The target is the RWD domain of GCN2, an eIF-2-alpha kinase from Arabidopsis thaliana. The site spans the face of a beta sheet, with neighbouring loops and a helix, and the binder is an antibody Fv.

Target sequence: EEITALSAIFQEDCKVVSDSRSPPQIAIKLRPYSKDMGYEDTDISAMLIVRCLPGYPYKCPKLQITPEQGLTTADAEKLLSLLEDQANSNAREGRVMIFNLVEAAQEFLSEI

Starting binder: VH: QVQLVQSGAEVKKPGASVKVSCKASGYTFTRAHINWVRQAPRQGLEWMGMINLIFDSIRYAQKFKDRVTMTRDTSTSTVYMELSSLRSEDTAVYYCARQVITESAYMVIDYWGQGTLVTVSS VL: DIVMTQTPLSLSVTPGQPASISCRSSESLLMSDGNNLLYWYLHKPGQPPQLLIYLASNRFSGVPDRFSGSGSGTDFTLKISRVEAEDVGVYYCMQSTQYPYTFGGGTKVEIK

Backbone model:
């Protein structure tokens, strides 16, 4: 359900990277979000890996950030920490969370 | 079983280009990255860059970025590395290597091709 | 670029005896989640490099349990509890915390 919605929203920027017998694992291409600003020559991008372990959404998924363009390892670790905090908050309430995590990540990338 | 099969050895003159192919099988081609690594005679291993086949993006090592081009053909599960403006110090064995997501969600380079010797001599 | 320094440069080992290889990085490879992005490879004569250890201490599939990896931060060790003839080759450490990925200079292991 959630994976289908994510694919509809993010299209080519959301890929399932697990087989059908493994826990769901998706890769999401992260880019800064801006309705008013185009990215021409200084694009920032990273890959977010989300692995939904047993107990999701009441348990946090496994998250990882792989920098691709314009993102230092230090900034990637700050972003991951922010996403883990938000994942814990959503998990306490049993809410599916991946869309919200991606939105937070996009906002973070827009401000650096 | 995972297999990366590379094109055969090449001899080139300085200033020429070489294009090495790497055909993948035994796994889902678009769920991994392919890295290129070379080893000059009596030298260590040197990373040249990688292609992310999940999202079709490429990262070149800065040392090579003006001379290297990496491409792919999904229909044949093949990636290519082209190195231009060859010099004698580019004589090396060139490897492609698969990179996949581990159980901890970090990436690992696990399987390597057999290598392609490129010799640059005048 | 992260500099990876291996010691010793070469090792001559009597079959059945232990071997130990050190790898030191110029910057910490330790991520905030406790993982170290450090890998060990064996390059046997006439074969492609093969993965032995990933994330500092995990044996790759099919690797004999006489191989073990340890260490954290900037100091890492590969141990072979009983060296066999098939273990001959050059051992490399590699880091993936920053681009470019960098390798140690290698440690040649020989029997005798």
């Amino acid at each position: 359900e959630e994976i289908t919605a994510l694919s509809a929203i993010f299209q080519e920027d959301c890929k399932v990277v697990s087989d059908s017998r493994s826990p769901p694992q998706i890769a999401i291409k992260l880019r800064p979000y801006s309705k008013d600003m185009g990215y021409e020559d200084t694009d920032i991008s990273a890959m977010l890996i989300v692995r939904c372990l047993p107990g999701y959404p009441y348990k946090c998924p496994k998250l990882q950030i792989t920098p691709e363009q314009g993102l230092t390892t230090a900034d990637a670790e700050k972003l991951l920490s922010l996403l883990e905090d938000q994942a814990n908050s959503n998990a306490r309430e049993g809410r599916v969370m991946i869309f919200n995590l991606v939105e937070a990540a996009q906002e973070f990338l827009s401000e650096i | 079983q995972v297999q990366l099969v590379q094109s055969g050895a090449e001899v080139k003159k300085p200033g020429a280009s070489v294009k090495v192919s790497c055909k993948a099988s035994g796994y889902t081609f678009t769920r991994a990255h392919i890295n290129w690594v070379r080893q000059a005679p009596r030298q260590g291993l040197e990373w040249m860059g990688m292609i992310n086949l999940i999202f079709d993006s490429i990262r070149y090592a800065q040392k090579f970025k003006d001379r290297v081009t990496m491409t792919r053909d999904t229909s044949t599960s093949t990636v290519y590395m082209e190195l231009s403006s060859l010099r004698s110090e580019d004589t090396a064995v060139y490897y492609c290597a698969r990179q996949v997501i581990t159980e901890s969600a970090y990436m690992v380079i696990d399987y390597w091709g057999q290598g392609t010797l490129v010799t640059v001599s005048s | 670029d992260i500099v990876m320094t291996q010691t010793p440069l070469s090792l001559s080992v009597t079959p059945g005896q232990p071997a130990s290889i050190s790898c030191r990085s110029s910057e910490s490879l330790l991520m905030s989640d406790g993982n170290n992005l450090l890998y060990w490879y064996l390059h046997k004569p006439g074969q492609p490099p093969q993965l032995l250890i990933y994330l500092a201490s995990n044996r790759f599939s099919g690797v004999p349990d006489r191989f073990s990896g340890s260490g954290s931060g900037t100091d890492f060790t590969l141990k072979i509890s009983r060296v066999e003839a098939e273990d001959v080759g050059v051992y490399y450490c590699m880091q993936s915390t920053q681009y470019p990925y960098t390798f140690g200079g290698g440690t040649k292991v020989e029997i005798k």

Every structure and every change in binding here comes from computation, with nothing measured. Binder residues are marked heavy or light and numbered sequentially along each chain, not by an antibody convention. Each mutant is compared with the parent sequence, meaning the best design so far.

Heavy Arg59 and light Tyr99 hydrogen-bond to the target backbone at Glu68 and Pro67 respectively, and the backbone of light Ser32 bonds to target Glu77. Do heavy Arg59Tyr, light Ser32Ile and light Tyr99Met together make a stronger binder or a weaker one?

Result: Neither; predicted binding is about equal, and the parent sequence stays. The tyrosine bonds to target Ser45 and Glu68, and all three new side chains add packing. Hydrogen bonds lost here and elsewhere may offset those gains.

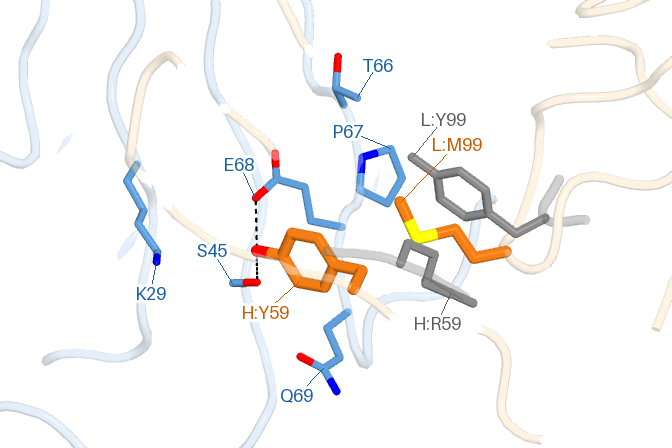
Heavy Arg59Tyr and light Tyr99Met, old side chains gray and new ones orange, with target Ser45, Pro67, Glu68 and Gln69 in blue. Dashes in these pictures mark polar contacts in a single prediction; the description keeps to bonds found in a majority of the models.

Heavy Glu103, in CDR-H3, bonds through its backbone to target Arg51. How does predicted affinity change with heavy Glu103Gln?

Result: It falls sharply, and no reliable bound structure emerges. Glutamine is similar in size but neutral, so a negative charge near the arginine may matter.

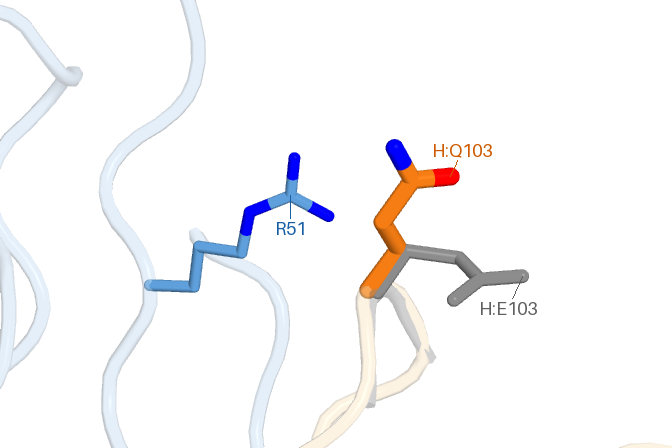
Heavy Glu103Gln with target Arg51.

Heavy Met107, in the same loop, only grazes target Met47 and Thr66. What does heavy Met107Leu do to binding strength?

Result: Predicted strength increases, and this mutant becomes the parent sequence. Leucine merely brushes target Thr66, so the contacts do not explain the gain. Perhaps a less flexible side chain steadies the loop.

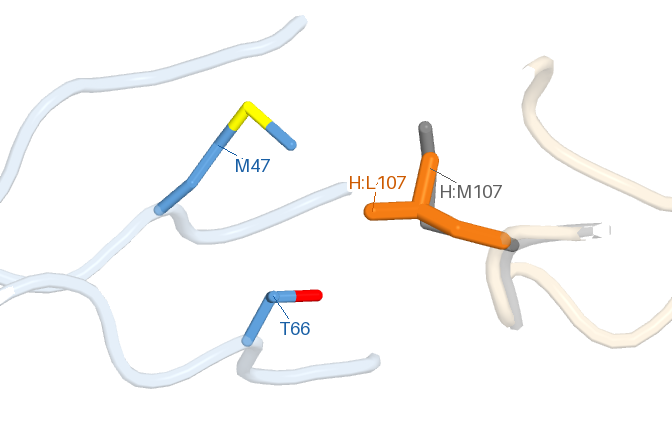
Heavy Met107Leu with target Met47 and Thr66.

Heavy Tyr106 lies against target Gln64 and hydrogen-bonds to it. Is heavy Tyr106Asn a stronger binder than the parent sequence, or a weaker one?

Result: Neither; it is predicted to bind equivalently and is set aside. Asparagine preserves both interactions, suggesting that a smaller polar group can stand in for the ring.

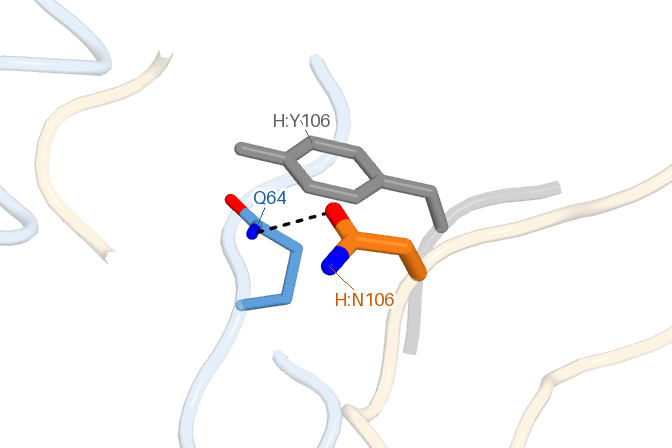
Heavy Tyr106Asn with target Gln64.

Heavy Arg59, heavy Tyr106 and light Ser32 bond to target Glu68, Gln64 and Glu77 respectively. What happens to affinity with heavy Arg59Tyr, heavy Tyr106Gln and light Ser32Lys?

Result: Predicted affinity rises, and all three substitutions enter the parent sequence. The tyrosine rests on target Gln69 and the glutamine on target Gln64. The lysine, in CDR-L1, lies against Ser81 of the target helix and forms a salt bridge with target Glu84. That charge pairing plausibly helps, though its share cannot be separated.

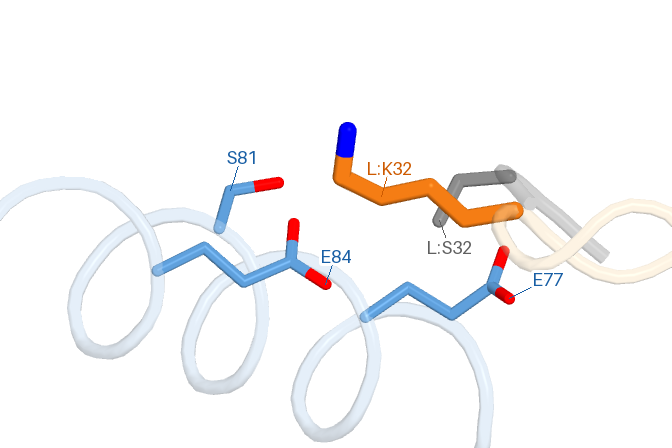
Light Ser32Lys with target Glu77, Ser81 and Glu84.

Heavy Arg31 touches target Val17 and bonds to the backbone of target Ser18. Heavy Ser104 hardly reaches the target, while heavy Ala105 sits on target Ile49 and Gln64. How do heavy Arg31Phe, Ser104Asp and Ala105Thr affect binding strength?

Result: Computed strength is essentially unaffected, and none is kept. Phenylalanine covers target Val17 and Ser18 without the hydrogen bond, aspartate stays peripheral, and threonine meets target Ile49 and Lys62. The exchanges seem to balance.

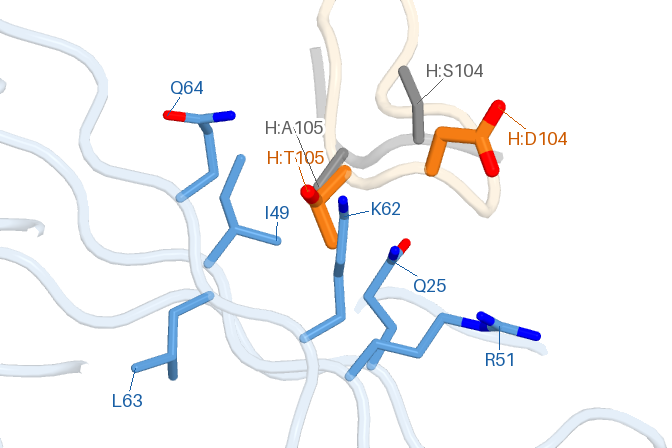
Heavy Ala105Thr and Ser104Asp with target Ile49, Arg51, Lys62 and Gln64.

Heavy Ala105 offers a methyl group to target Ile49 and Gln64, and heavy Gln106 also leans on the latter. Do heavy Ala105Leu and Gln106Tyr give a stronger binder or a weaker one?

Result: A stronger one, by prediction, and it becomes the parent sequence. Leucine spreads across target Ile49, Arg51, Lys62, Leu63 and Gln64, and the restored tyrosine regains its bond to target Gln64. The backbone of heavy Glu103 adds a bond to target Lys62. Fuller coverage of the sheet is a likely reason, although either substitution may contribute.

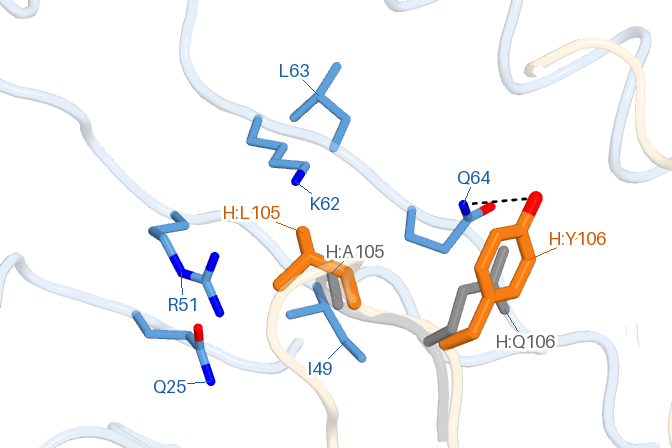
Heavy Ala105Leu and Gln106Tyr with target Ile49, Arg51, Lys62, Leu63 and Gln64.

Heavy Phe55, in CDR-H2, nestles among target Glu12, Asp13, Lys15, Ala27, Ile28, Lys29 and Met47. How does affinity respond to heavy Phe55Ser?

Result: Predicted affinity drops steeply, and the binder can no longer be placed with confidence. A small, polar serine presumably cannot replace the broad nonpolar surface of the ring.

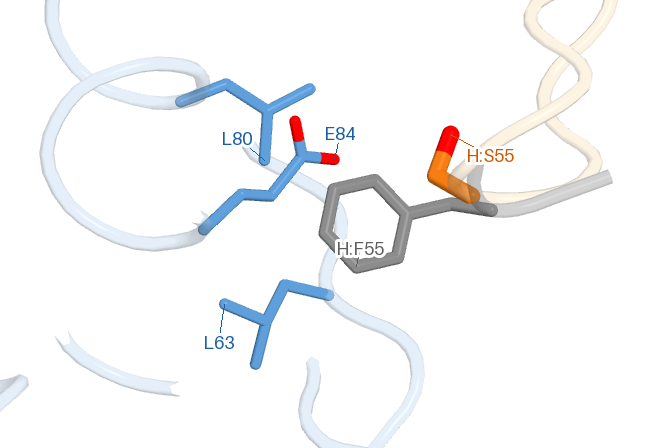
Heavy Phe55Ser, with the old binder laid onto the new pose, shown with target Leu63, Leu80 and Glu84.

The backbone of heavy Glu103 bonds to target Arg51 and Lys62, while light Met31 rests on target Thr73 and Glu77. What is the impact of heavy Glu103Asp with light Met31Ser?

Result: Modelled binding strength decreases. Aspartate retains the charge and the backbone bonds, but serine scarcely reaches target Glu77. Lost packing on the helix may be the cost, though the shorter acid could also play a part.

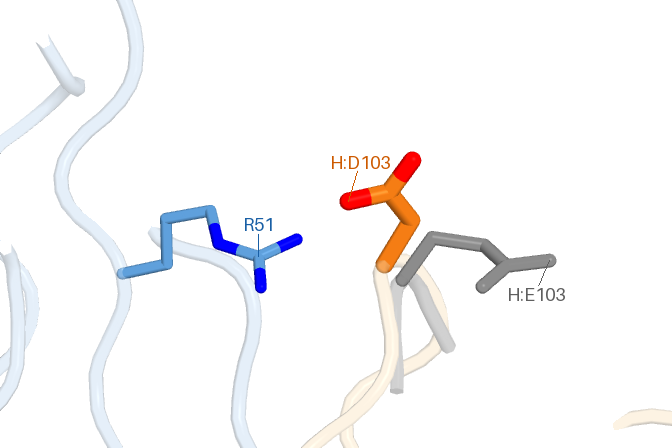
Heavy Glu103Asp with target Arg51.

Heavy Tyr59 lies against target Gln69. Is the reversion heavy Tyr59Arg a stronger binder or a weaker one?

Result: A slightly stronger one in the prediction, so arginine returns to the parent sequence. It bonds again to the backbone of target Glu68, and light Tyr99 recovers its bond to target Pro67. These polar contacts appear to be worth a little more than the tyrosine's packing.

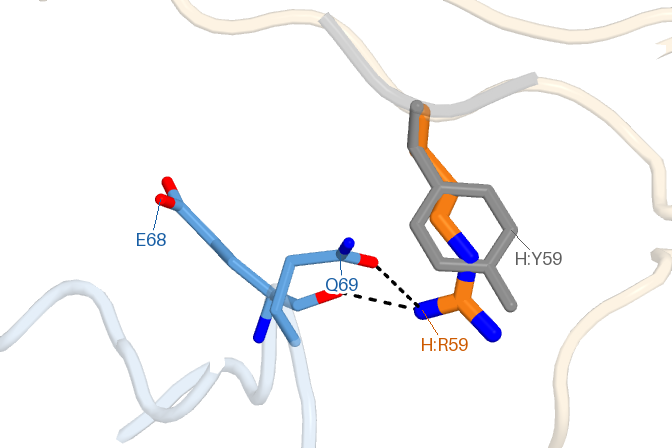
Heavy Tyr59Arg with target Glu68 and Gln69.

Heavy Ile54 touches target Lys15 and Val17, heavy Phe55 covers the patch around target Ala27, and heavy Leu107 skims target Thr66. Where does affinity go with heavy Ile54Tyr, Phe55Trp and Leu107Ser?

Result: Predicted affinity falls a long way, leaving no dependable picture of the complex. Two enlarged neighbours may crowd CDR-H2, or serine may unsettle CDR-H3; this mutant cannot tell us which.

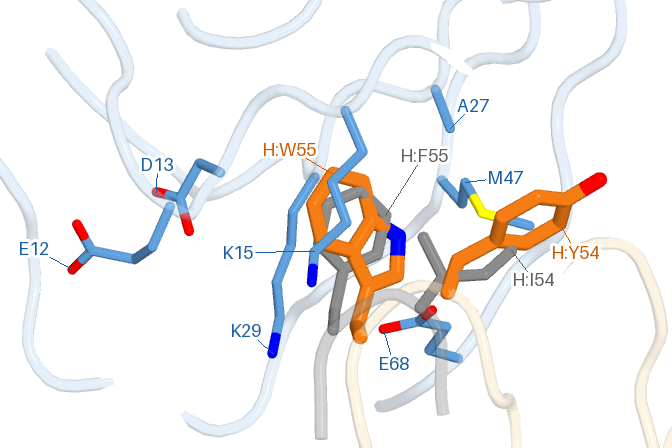
Heavy Phe55Trp and Ile54Tyr with target Asp13, Lys15, Ala27, Lys29 and Met47.

Heavy Ile101 meets target Ile49, heavy Tyr106 holds target Gln64, and light Met31 lies on the target helix. What do heavy Ile101Leu, heavy Tyr106Thr and light Met31Ser do to binding strength?

Result: Predicted strength decreases greatly, and the bound arrangement is uncertain. Disturbing sheet and helix contacts together may be too much. Light Met31Ser has now appeared in two poorer mutants, though never alone.

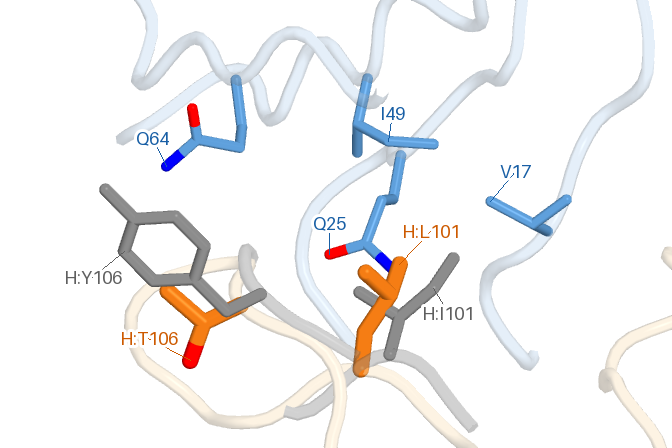
Heavy Ile101Leu and Tyr106Thr with target Val17, Gln25, Ile49 and Gln64.

Light Lys32 presses against target Glu77 and bonds to it through its own backbone. Does light Lys32Arg bind more strongly or more weakly?

Result: Neither; computed binding is comparable, and lysine stays. Arginine makes the same contacts, so either long, positive side chain seems to suit this acidic stretch of helix.

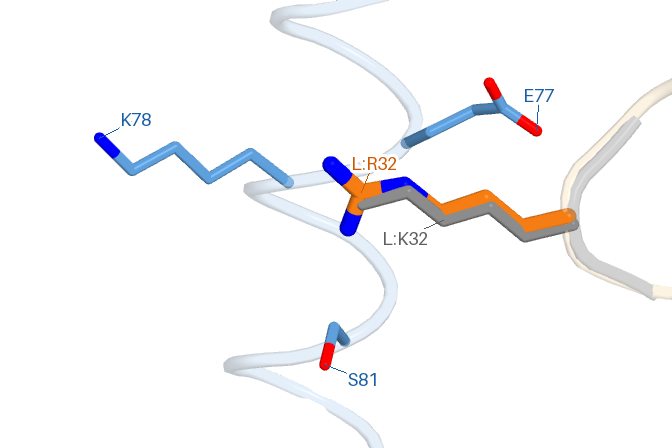
Light Lys32Arg with target Glu77, Lys78 and Ser81.

Heavy Thr102 makes a backbone bond to target Arg51, and heavy Leu105 sits between target Ile49 and the strand carrying target Lys62. What change in affinity follows heavy Thr102Tyr and Leu105Tyr?

Result: Predicted affinity plunges, with no trustworthy pose to inspect. The space that accepts leucine may be too tight for tyrosine, although the ring at heavy 102 could equally be responsible.

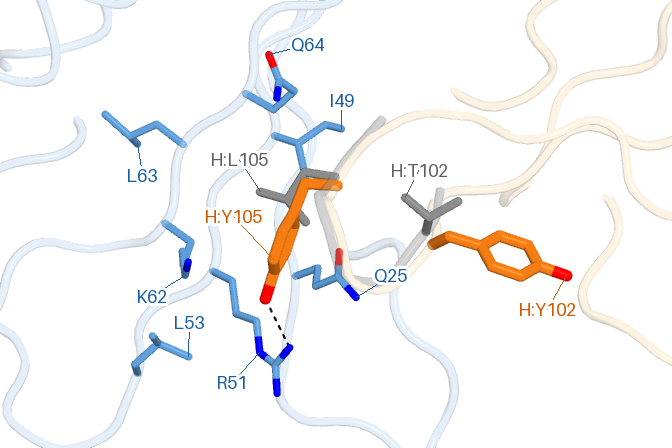
Heavy Leu105Tyr and Thr102Tyr with target Gln25, Ile49, Arg51, Lys62 and Gln64.

Heavy Glu103 and Leu105 both engage target Arg51 and Lys62, the first by backbone bonds and the second by packing. How do heavy Glu103Ile and Leu105Ala alter binding strength?

Result: Expected strength decreases markedly. Isoleucine lies on target Arg51 and keeps that backbone bond but loses the one to target Lys62, while alanine packs only against target Ile49. Removing both the charge and the nonpolar bulk probably loosens the loop's hold.

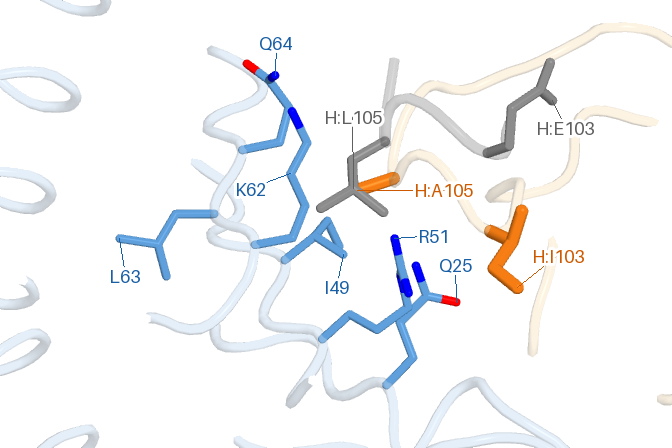
Heavy Leu105Ala and Glu103Ile with target Ile49, Arg51, Lys62, Leu63 and Gln64.

Light Thr97, in CDR-L3, bonds through its backbone to target Thr73. Which describes light Thr97Tyr, a stronger binder or a weaker one?

Result: Neither; it is predicted to bind about as well, and threonine remains. The bond survives, as a backbone interaction often can, and the ring's added contact with target Thr73 apparently brings little.

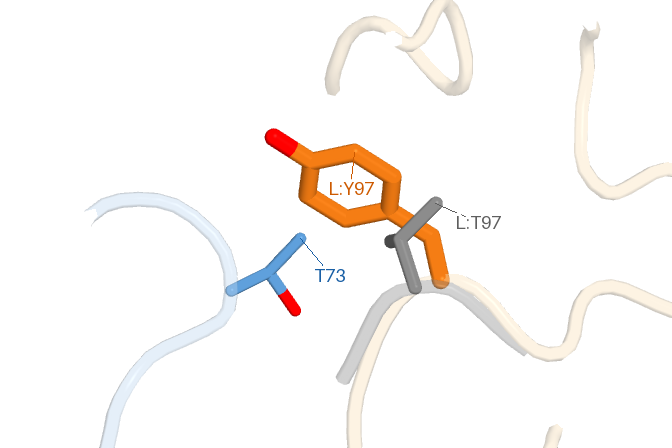
Light Thr97Tyr with target Thr73.

Heavy Tyr106 and light Lys32 each combine packing with hydrogen bonding, to target Gln64 and Glu77 respectively. How does affinity move with heavy Tyr106Leu and light Lys32Ser?

Result: Predicted affinity falls slightly. Leucine touches target Gln64 without bonding to it, and serine trades packing on target Glu77 for a side-chain hydrogen bond. The missing polar group at heavy 106 or the missing charge at light 32 could explain the dip.

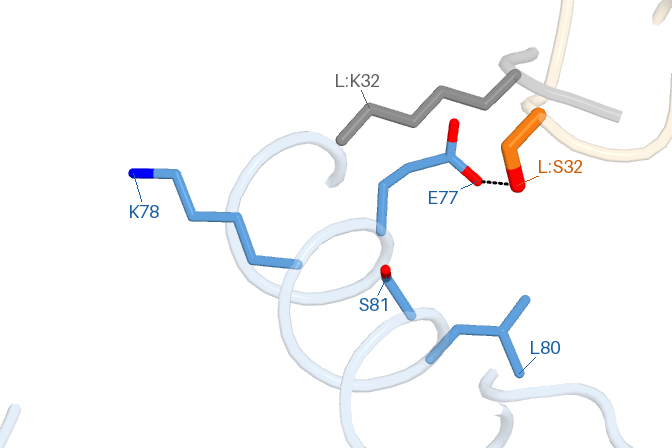
Light Lys32Ser with target Glu77, Lys78, Leu80 and Ser81.

Heavy Phe55 spans the patch between target Asp13 and Met47, heavy Ile101 touches target Ile49, and the backbone of heavy Thr102 bonds to target Arg51. What is the effect of heavy Phe55Trp, Ile101Val and Thr102Glu?

Result: Modelled binding strength hardly changes, and the parent sequence stands. Tryptophan keeps much of the patch and bonds to target Glu68, valine still reaches target Ile49, and glutamate loses the backbone bond. A larger aromatic thus seems tolerable at heavy 55, at least while heavy 54 remains isoleucine.

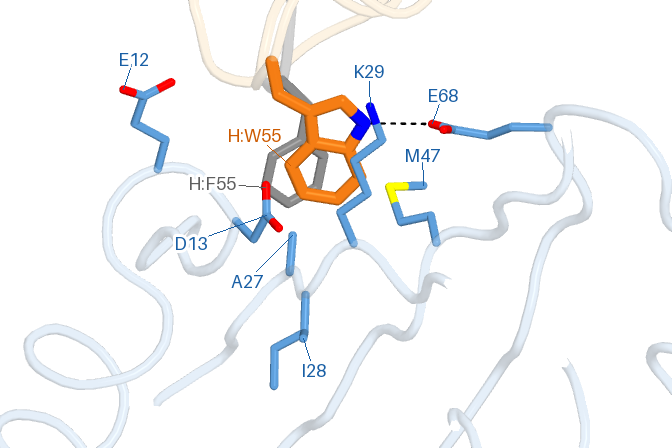
Heavy Phe55Trp with target Ala27, Ile28, Lys29, Met47 and Glu68.

The best design overall is the parent sequence reached with heavy Tyr59Arg. It differs from the start by heavy Ala105Leu, heavy Met107Leu and light Ser32Lys, and is predicted to bind far better, with a confidently modelled interface.

Final binder: VH: QVQLVQSGAEVKKPGASVKVSCKASGYTFTRAHINWVRQAPRQGLEWMGMINLIFDSIRYAQKFKDRVTMTRDTSTSTVYMELSSLRSEDTAVYYCARQVITESLYLVIDYWGQGTLVTVSS VL: DIVMTQTPLSLSVTPGQPASISCRSSESLLMKDGNNLLYWYLHKPGQPPQLLIYLASNRFSGVPDRFSGSGSGTDFTLKISRVEAEDVGVYYCMQSTQYPYTFGGGTKVEIK

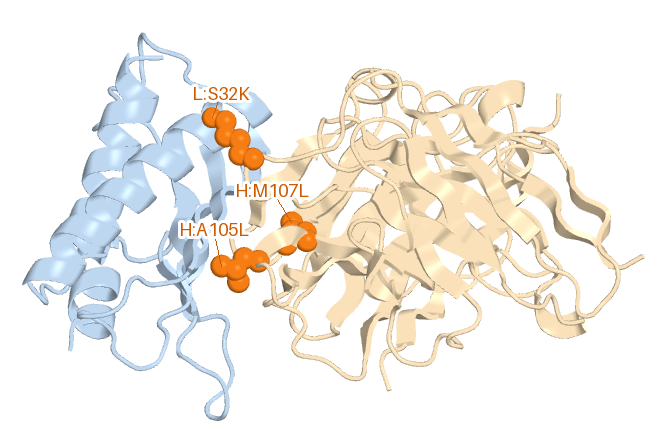
The whole final complex, target pale blue and binder pale orange, with side chains that differ from the start as orange spheres.

What, then, does this target want? On the sheet, the predictions favor an aromatic residue at heavy 55, over target Ala27, Ile28, Lys29 and Met47, and a medium-sized aliphatic one such as leucine at heavy 105, beside target Ile49. They favor glutamate at heavy 103, near target Arg51 and Lys62, and leucine over methionine at heavy 107.

Around that core, they lean toward arginine at heavy 59 for the backbone of target Glu68, and tyrosine or asparagine at heavy 106 to bond with target Gln64. Along the helix, they suggest methionine at light 31 and lysine or arginine at light 32, though the advantage over serine at both rests on combined substitutions.

The clearest things to avoid are shrinking heavy 55 to a small polar residue and neutralizing heavy 103. Mutants with tyrosine at heavy 54, or at heavy 102 and 105, also fare poorly in the predictions, so bulky rings there deserve caution even though none can be blamed alone.